Researcher: The target is a glutaredoxin domain-containing protein from Gemella: MEYILYFAETCPDTAPFKEKLAELGITYKEVEVMSSLKNFKEFLFVRDTYTQFEGIRGNMKIGIPCLVISESECILELSELTKLK

The starting minibinder is: GDKEEAERLLKQAINILIGLEHHPEKKAEYERELEETKKRLAKYLGTPEFREDKAIVSFLANEFGIDLSKYQ

Predicted structure:
Amino acid sequence: MEYILYFAETCPDTAPFKEKLAELGITYKEVEVMSSLKNFKEFLFVRDTYTQFEGIRGNMKIGIPCLVISESECILELSELTKLK
Amino acid sequence: GDKEEAERLLKQAINILIGLEHHPEKKAEYERELEETKKRLAKYLGTPEFREDKAIVSFLANEFGIDLSKYQ
């Protein structure tokens, strides 16, 4: 499965997240969540169903950047990206 | 139109949430801006295409406390 990065251009965490992925040689499909309602709803499916968002849903947080690596796993923290080597 | 304005307001609300996450020292200011944005957004999101989208409705209810049934 191709990895997918959900992000917003306005989010300050986006650039460091992408820089770390490039450093690790990880490729991914880009989905900018504010570019269309379709993109935002695609992200909401992940946000609503993945357990990694349990501390985010209902807490006035969006949950981006988010790197989806499988149908049930995603990475929300920059420091956790090194686990993908 | 009304749909385009609703989408603009949704993006504005999302950007306020991003700001709240990254600037917790400004929490009260962002929360006040969010309340103003929520009131305007609820009027436009009362349209059928948003009301019937369960993901959007759930997101709005859970994060912003917007009850679209109040604006029918």

All structures and binding effects discussed here are predicted by computation, not measured in a laboratory.

What does I18E+F59Y+E63D do to the binder?

Modeller: Predicted binding is greatly reduced. In the starting design, our parent, Ile18 rests on target Cys11, and Phe59 sits against target Phe40, Leu44, Arg47 and Ile62. Binder Glu63 forms a salt bridge with target Arg47 and hydrogen bonds to the backbone of the target's Gly58, Asn59 and Met60 loop. The variant has no reliable pose, so its new contacts are unknown.

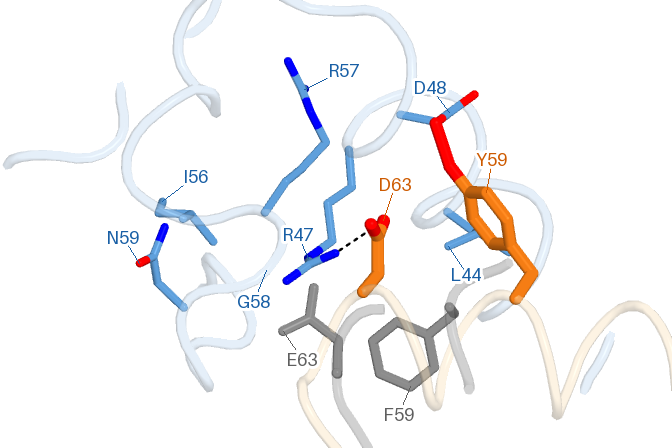
E63D and F59Y, with old side chains gray, new ones orange and target residues, including Leu44, Arg47 and Gly58, blue. Here and below, any dashes link polar atoms that lie close in one sampled model; the text counts only contacts that most of the models share.

Researcher: How does L20F+H22V+A55K fare?

Modeller: It ranks far lower. In binder helix 1, Phe20 gains contact with target Met60 and Glu21 with target Lys61, but Val22 touches only target Pro12, where histidine also reaches Asp13. In helix 4, Lys55 merely grazes target Leu44, against which alanine packs. The losses may outweigh the gains, though no substitution is isolated.

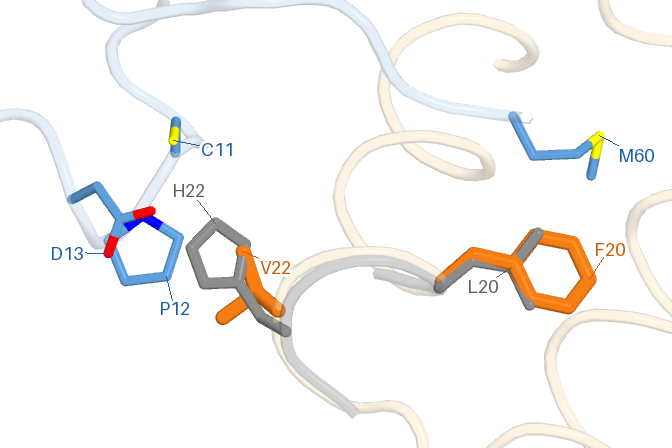
H22V and L20F with target Cys11, Pro12, Asp13 and Met60.

Researcher: And G46N+D53S+N62R?

Modeller: Predicted binding is improved, and this becomes the parent. Binder Asn62 only brushes target Gly58, whereas the longer Arg62 lies against target Arg57 and Gly58 and forms a salt bridge with Asp48. That may offset its closeness to the positive target Arg47 and Arg57. In the binder's loops, Ser53 trades a salt bridge with target Lys41 for packing, and position 46 makes no lasting contact either way. The credit belongs to the three together.

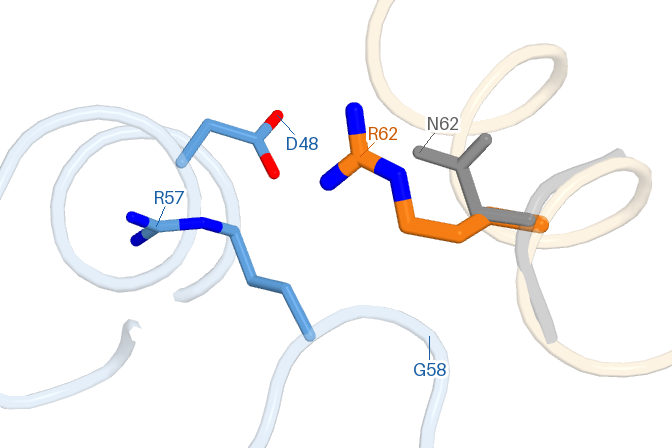
N62R with target Asp48, Arg57 and Gly58.

Researcher: What happens with I18Q+I56W+E63Y?

Modeller: The modelled interface deteriorates sharply, leaving no dependable pose. Binder Ile18, on target Cys11, turns polar, binder Ile56, on target Lys41, grows much bulkier, and position 63 loses the charge that pairs with target Arg47. Any of these could contribute.

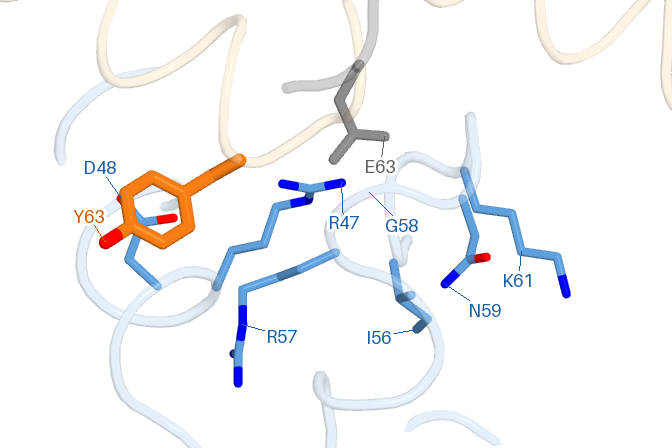
E63Y laid onto the parent's pose, with target Arg47, Gly58 and Asn59.

Researcher: What about I56V+F59S+E63S?

Modeller: This also ranks far lower and cannot be placed with confidence. All three side chains in binder helix 4 shrink. Serine would plausibly neither cover target Phe40 and Leu44 as phenylalanine does nor replace glutamate's attraction to target Arg47.

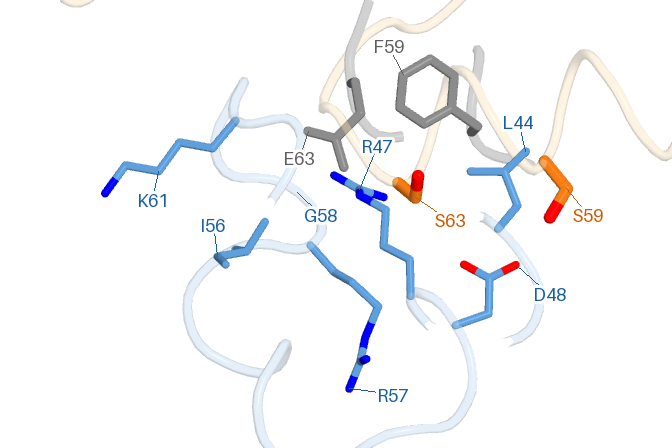
E63S and F59S laid onto the parent's pose, with target Leu44, Arg47 and Gly58.

Researcher: How does F50M+A55L+E63Q compare?

Modeller: Predicted binding is reduced. Binder Gln63 hydrogen bonds to target Arg47 and the Arg57 backbone, but the salt bridge and the original loop bonds are gone. Binder Leu55 extends its packing from target Leu44 to Lys41 and Phe45, Met50 loses a faint contact with target Leu37, and binder Arg62 leaves target Gly58. The lost charge is a plausible cause, though not an isolated one.

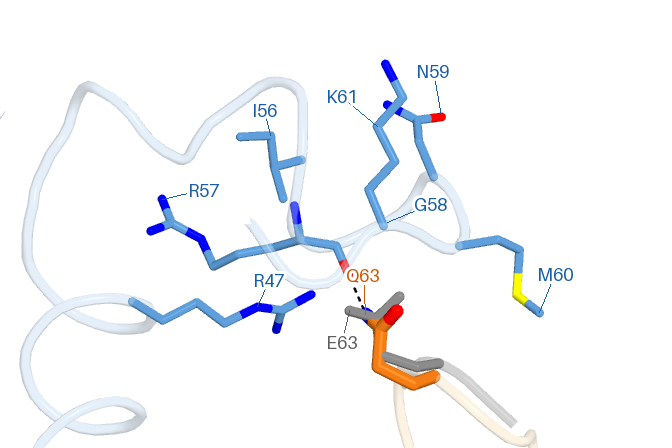
E63Q with target Arg47 and the loop from Arg57 to Lys61.

Researcher: And L17E+F59N+E63Q?

Modeller: It ranks far below the parent, with no trustworthy pose. In the parent, Leu17 covers target Met60 and Ile62, and Phe59 shares Ile62. Making both polar probably spoils that hydrophobic packing, while binder position 63 loses its charge as well.

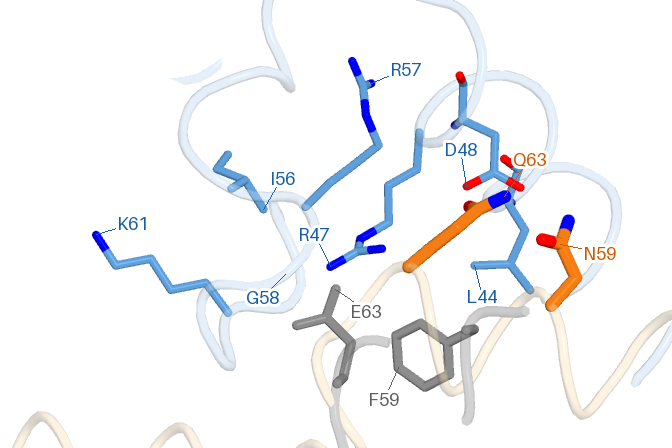
E63Q and F59N laid onto the parent's pose, with target Leu44, Arg47 and Gly58.

Researcher: What does E63D do alone?

Modeller: Predicted binding is essentially unchanged, and the parent keeps Glu63. Aspartate, one carbon shorter, holds the salt bridge to target Arg47 and the backbone bond to Gly58, but drops those to Asn59 and Met60. In this parent, the charge and one loop bond appear to suffice.

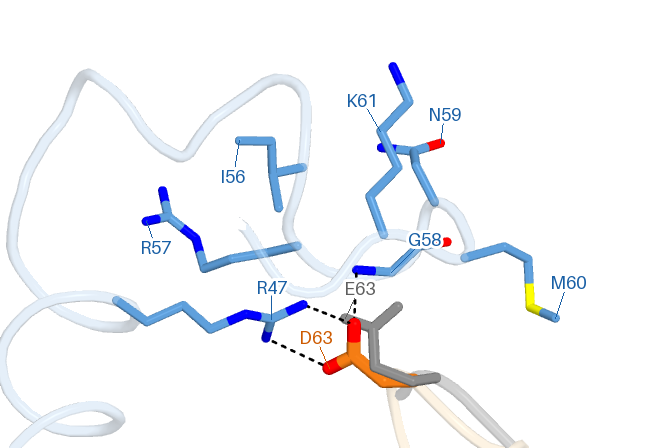
E63D with target Arg47, Gly58, Asn59 and Met60.

Researcher: And F59Y alone?

Modeller: The modelled interface deteriorates. Binder Tyr59 still meets target Phe40, Leu44 and Arg47, but no longer Ile62. Its hydroxyl gains no hydrogen bond to the target, which suggests that a polar tip fits poorly in this largely hydrophobic patch.

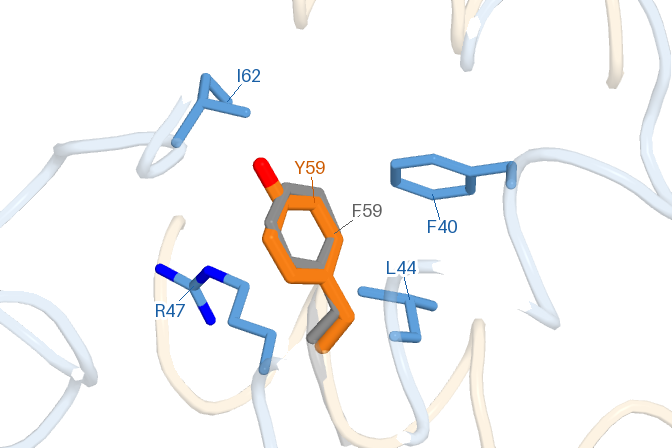
F59Y with target Phe40, Leu44, Arg47 and Ile62.

Researcher: Where does S53R+I56V+E63N rank?

Modeller: Far lower. Binder positions 53 and 56 both let go of target Lys41, and Asn63 uses only its backbone to bond to target Arg47 and Gly58, with no salt bridge. Binder Phe64 now meets target Phe40, Arg47 and Ile62, while binder His22, Ala55 and Phe59 each lose a contact. Such scattered changes suggest that the binder has shifted on the target.

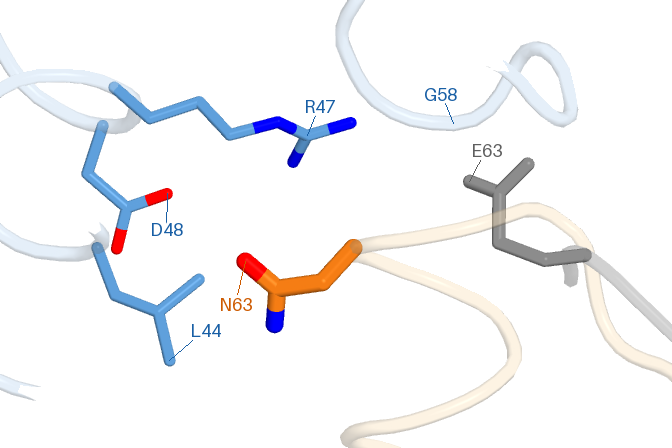
E63N, with the parent laid onto the new pose, beside target Leu44, Arg47, Asp48 and Gly58.

Researcher: What about I18E by itself?

Modeller: Predicted binding is reduced. Binder Glu18 keeps isoleucine's contact with target Cys11, reaches Ile62 and hydrogen bonds to Thr10. However, binder Asn15 loses its hold on that same Thr10, and binder Lys11 its bond to the target's Met34 backbone. The new bond seems to come at the neighbours' expense, and partly burying a charge may add to the cost.

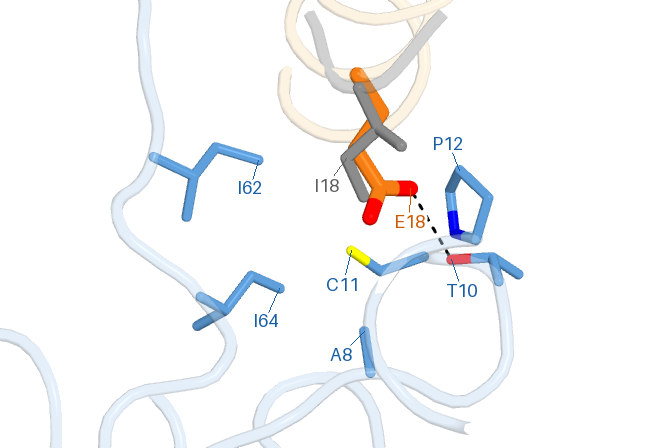
I18E with target Thr10, Cys11 and Ile62.

Researcher: What is the effect of A55G?

Modeller: The modelled interface improves, and Gly55 joins the parent. The contacts do not explain why: alanine packs against target Leu44, glycine only skims Leu44 and Asp48, and binder Arg62 loses contact with target Gly58. Perhaps helix 4 sits more easily with less bulk here. That would fit the lysine and leucine variants, though both carry other substitutions.

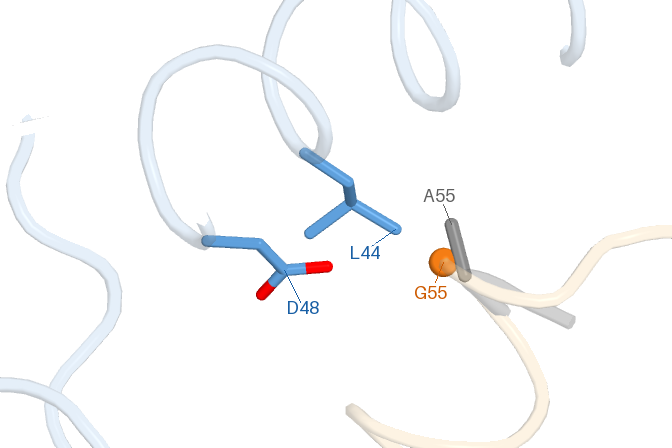
A55G with target Leu44 and Asp48.

Researcher: And K3L?

Modeller: It ranks about level and is not kept. Binder Lys3 has no stable target contact, and leucine just reaches target Leu37. In binder helix 3, Phe50 settles on that Leu37 and the Glu49 backbone bonds to target Lys41, without a clear benefit.

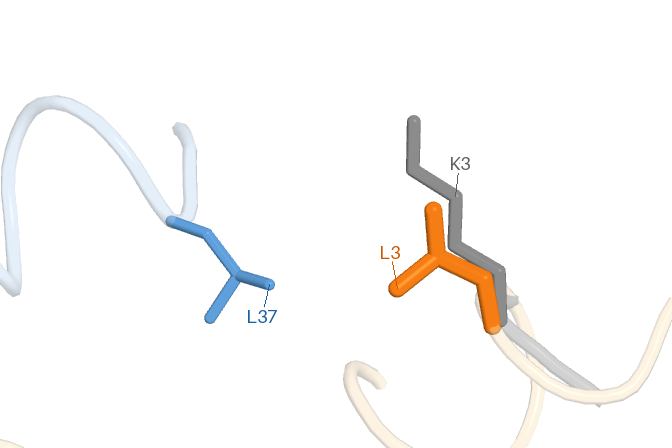
K3L with target Leu37.

Researcher: How does I18L+H22N+E63Y do?

Modeller: Predicted binding is strongly reduced, and the pose is uncertain. The parent's Ile18 and His22 cover target Cys11, Pro12 and Asp13, with a hydrogen bond from histidine to Asp13. Reshaping both while putting an uncharged ring at binder position 63 may disturb two parts of the interface at once.

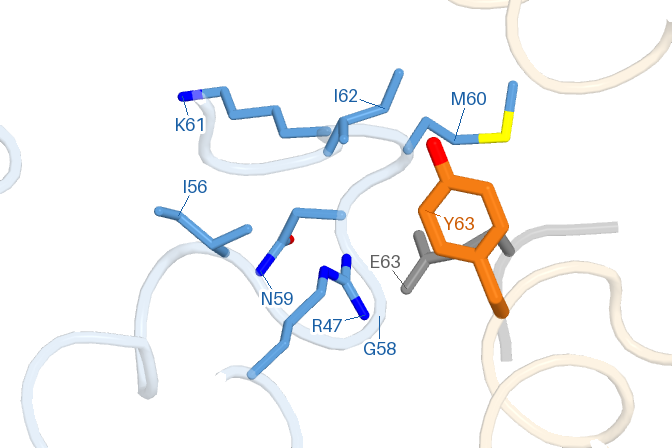
E63Y with target Arg47, Gly58, Asn59 and Met60.

Researcher: What does E63D do now that the parent carries Gly55?

Modeller: It ranks far lower, so Glu63 stays. As before, aspartate keeps target Arg47 and Gly58 and loses the bonds to Asn59 and Met60. Binder Phe50 and Arg62 even gain packing on target Leu37 and Gly58, respectively, so the contacts do not account for the different outcome. The two parents differ only by A55G, which suggests that tolerance of the shorter acid depends on the rest of helix 4.

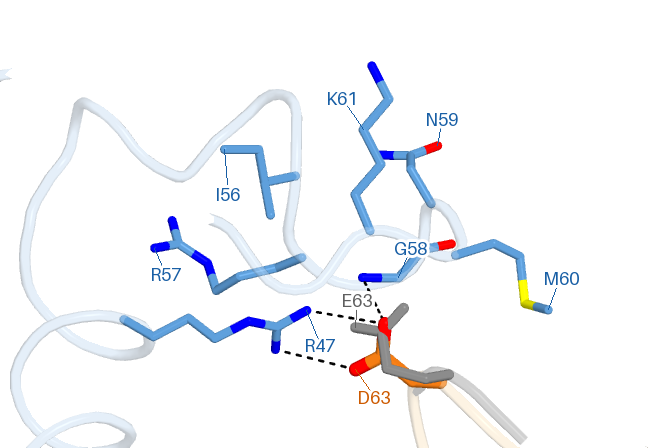
E63D with target Arg47 and the loop from Arg57 to Lys61.

Researcher: What about S58A?

Modeller: Predicted binding is about unchanged, and the parent stays. Serine and alanine both lie at the edge of contact with target Asp48, so the hydroxyl seems to contribute little. Binder Phe50 again gains contact with target Leu37.

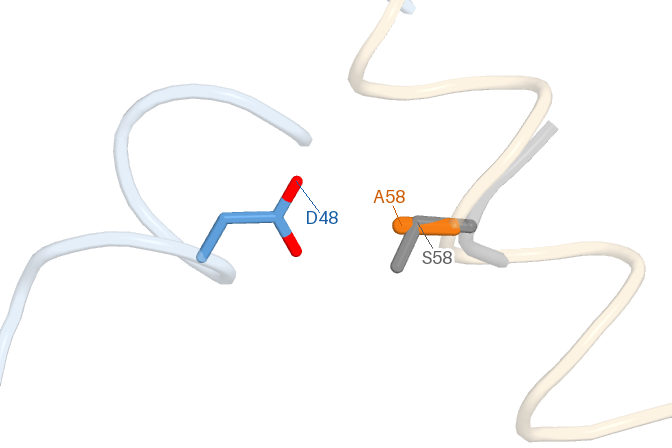
S58A with target Asp48.

Researcher: And K3L+S58A+A61S?

Modeller: This variant ranks higher and becomes the parent. Binder Leu3 and Ala58 lightly touch target Leu37 and Asp48, respectively, and position 61 has no persistent target contact before or after. Binder Phe50 replaces Glu49 on target Leu37, and the Glu49 backbone bonds to target Lys41. K3L alone makes the same gains without ranking higher, so they are not a full explanation. Either A61S or the combination may be responsible.

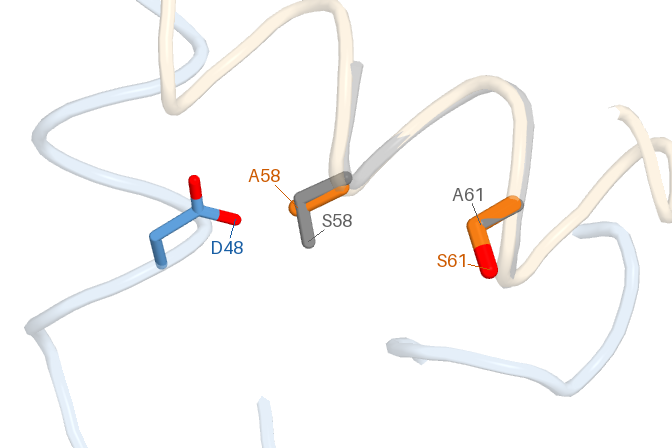
S58A and A61S with target Asp48.

Researcher: What comes of E7K+L10M+E63T?

Modeller: The modelled interface deteriorates greatly. Binder Lys7 and Met10 keep their predecessors' packing on target Leu37 and Phe40, but the short, neutral Thr63 loses the salt bridge to target Arg47 and the loop bonds. Binder Glu49 and Ser53 also lose contacts with target Lys41, and binder Ile56 with target Leu37. E63T is the likeliest cause, although it is not isolated.

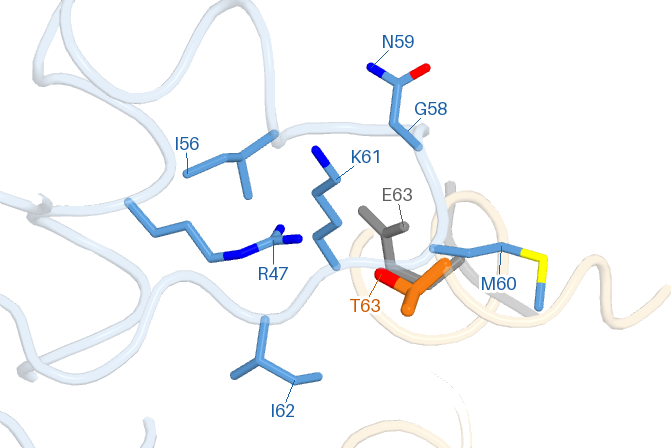
E63T with target Arg47, Met60 and Lys61.

Researcher: Which design is best overall?

Modeller: The one carrying K3L+G46N+D53S+A55G+S58A+A61S+N62R. It ranks far higher than the start, and its interface is confidently predicted. Its sequence is: GDLEEAERLLKQAINILIGLEHHPEKKAEYERELEETKKRLAKYLNTPEFRESKGIVAFLSREFGIDLSKYQ

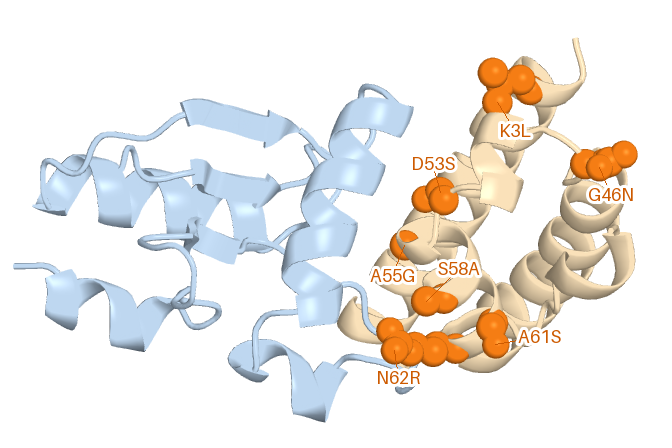
The final complex, with the target pale blue, the binder pale orange and side chains that differ from the start as orange spheres.

Researcher: What does this target want from a binder?

Modeller: The predictions favor glutamate at binder position 63, with the charge to pair with target Arg47 and the length to reach the backbone from Gly58 to Met60. Beside it, they favor Phe59 on the target patch of Phe40, Leu44 and Ile62. From helix 1, nonpolar Leu10, Ile14, Leu17 and Ile18 cover target Phe40, Met34, Met60, Ile62 and Cys11, while binder Lys11, Asn15 and His22 supply hydrogen bonds.

Around that core, they favor glycine at binder position 55. Arg62, facing target Asp48, and the other retained substitutions are supported only in groups.

They disfavor a hydroxyl on the ring at binder position 59 and an acid at 18. Every variant without an acid at 63 ranks lower, though each carries other substitutions, and even aspartate is tolerated in only one parent. The safest choice by these predictions is to keep Phe59, Glu63 and the nonpolar face of helix 1, and vary the positions around them.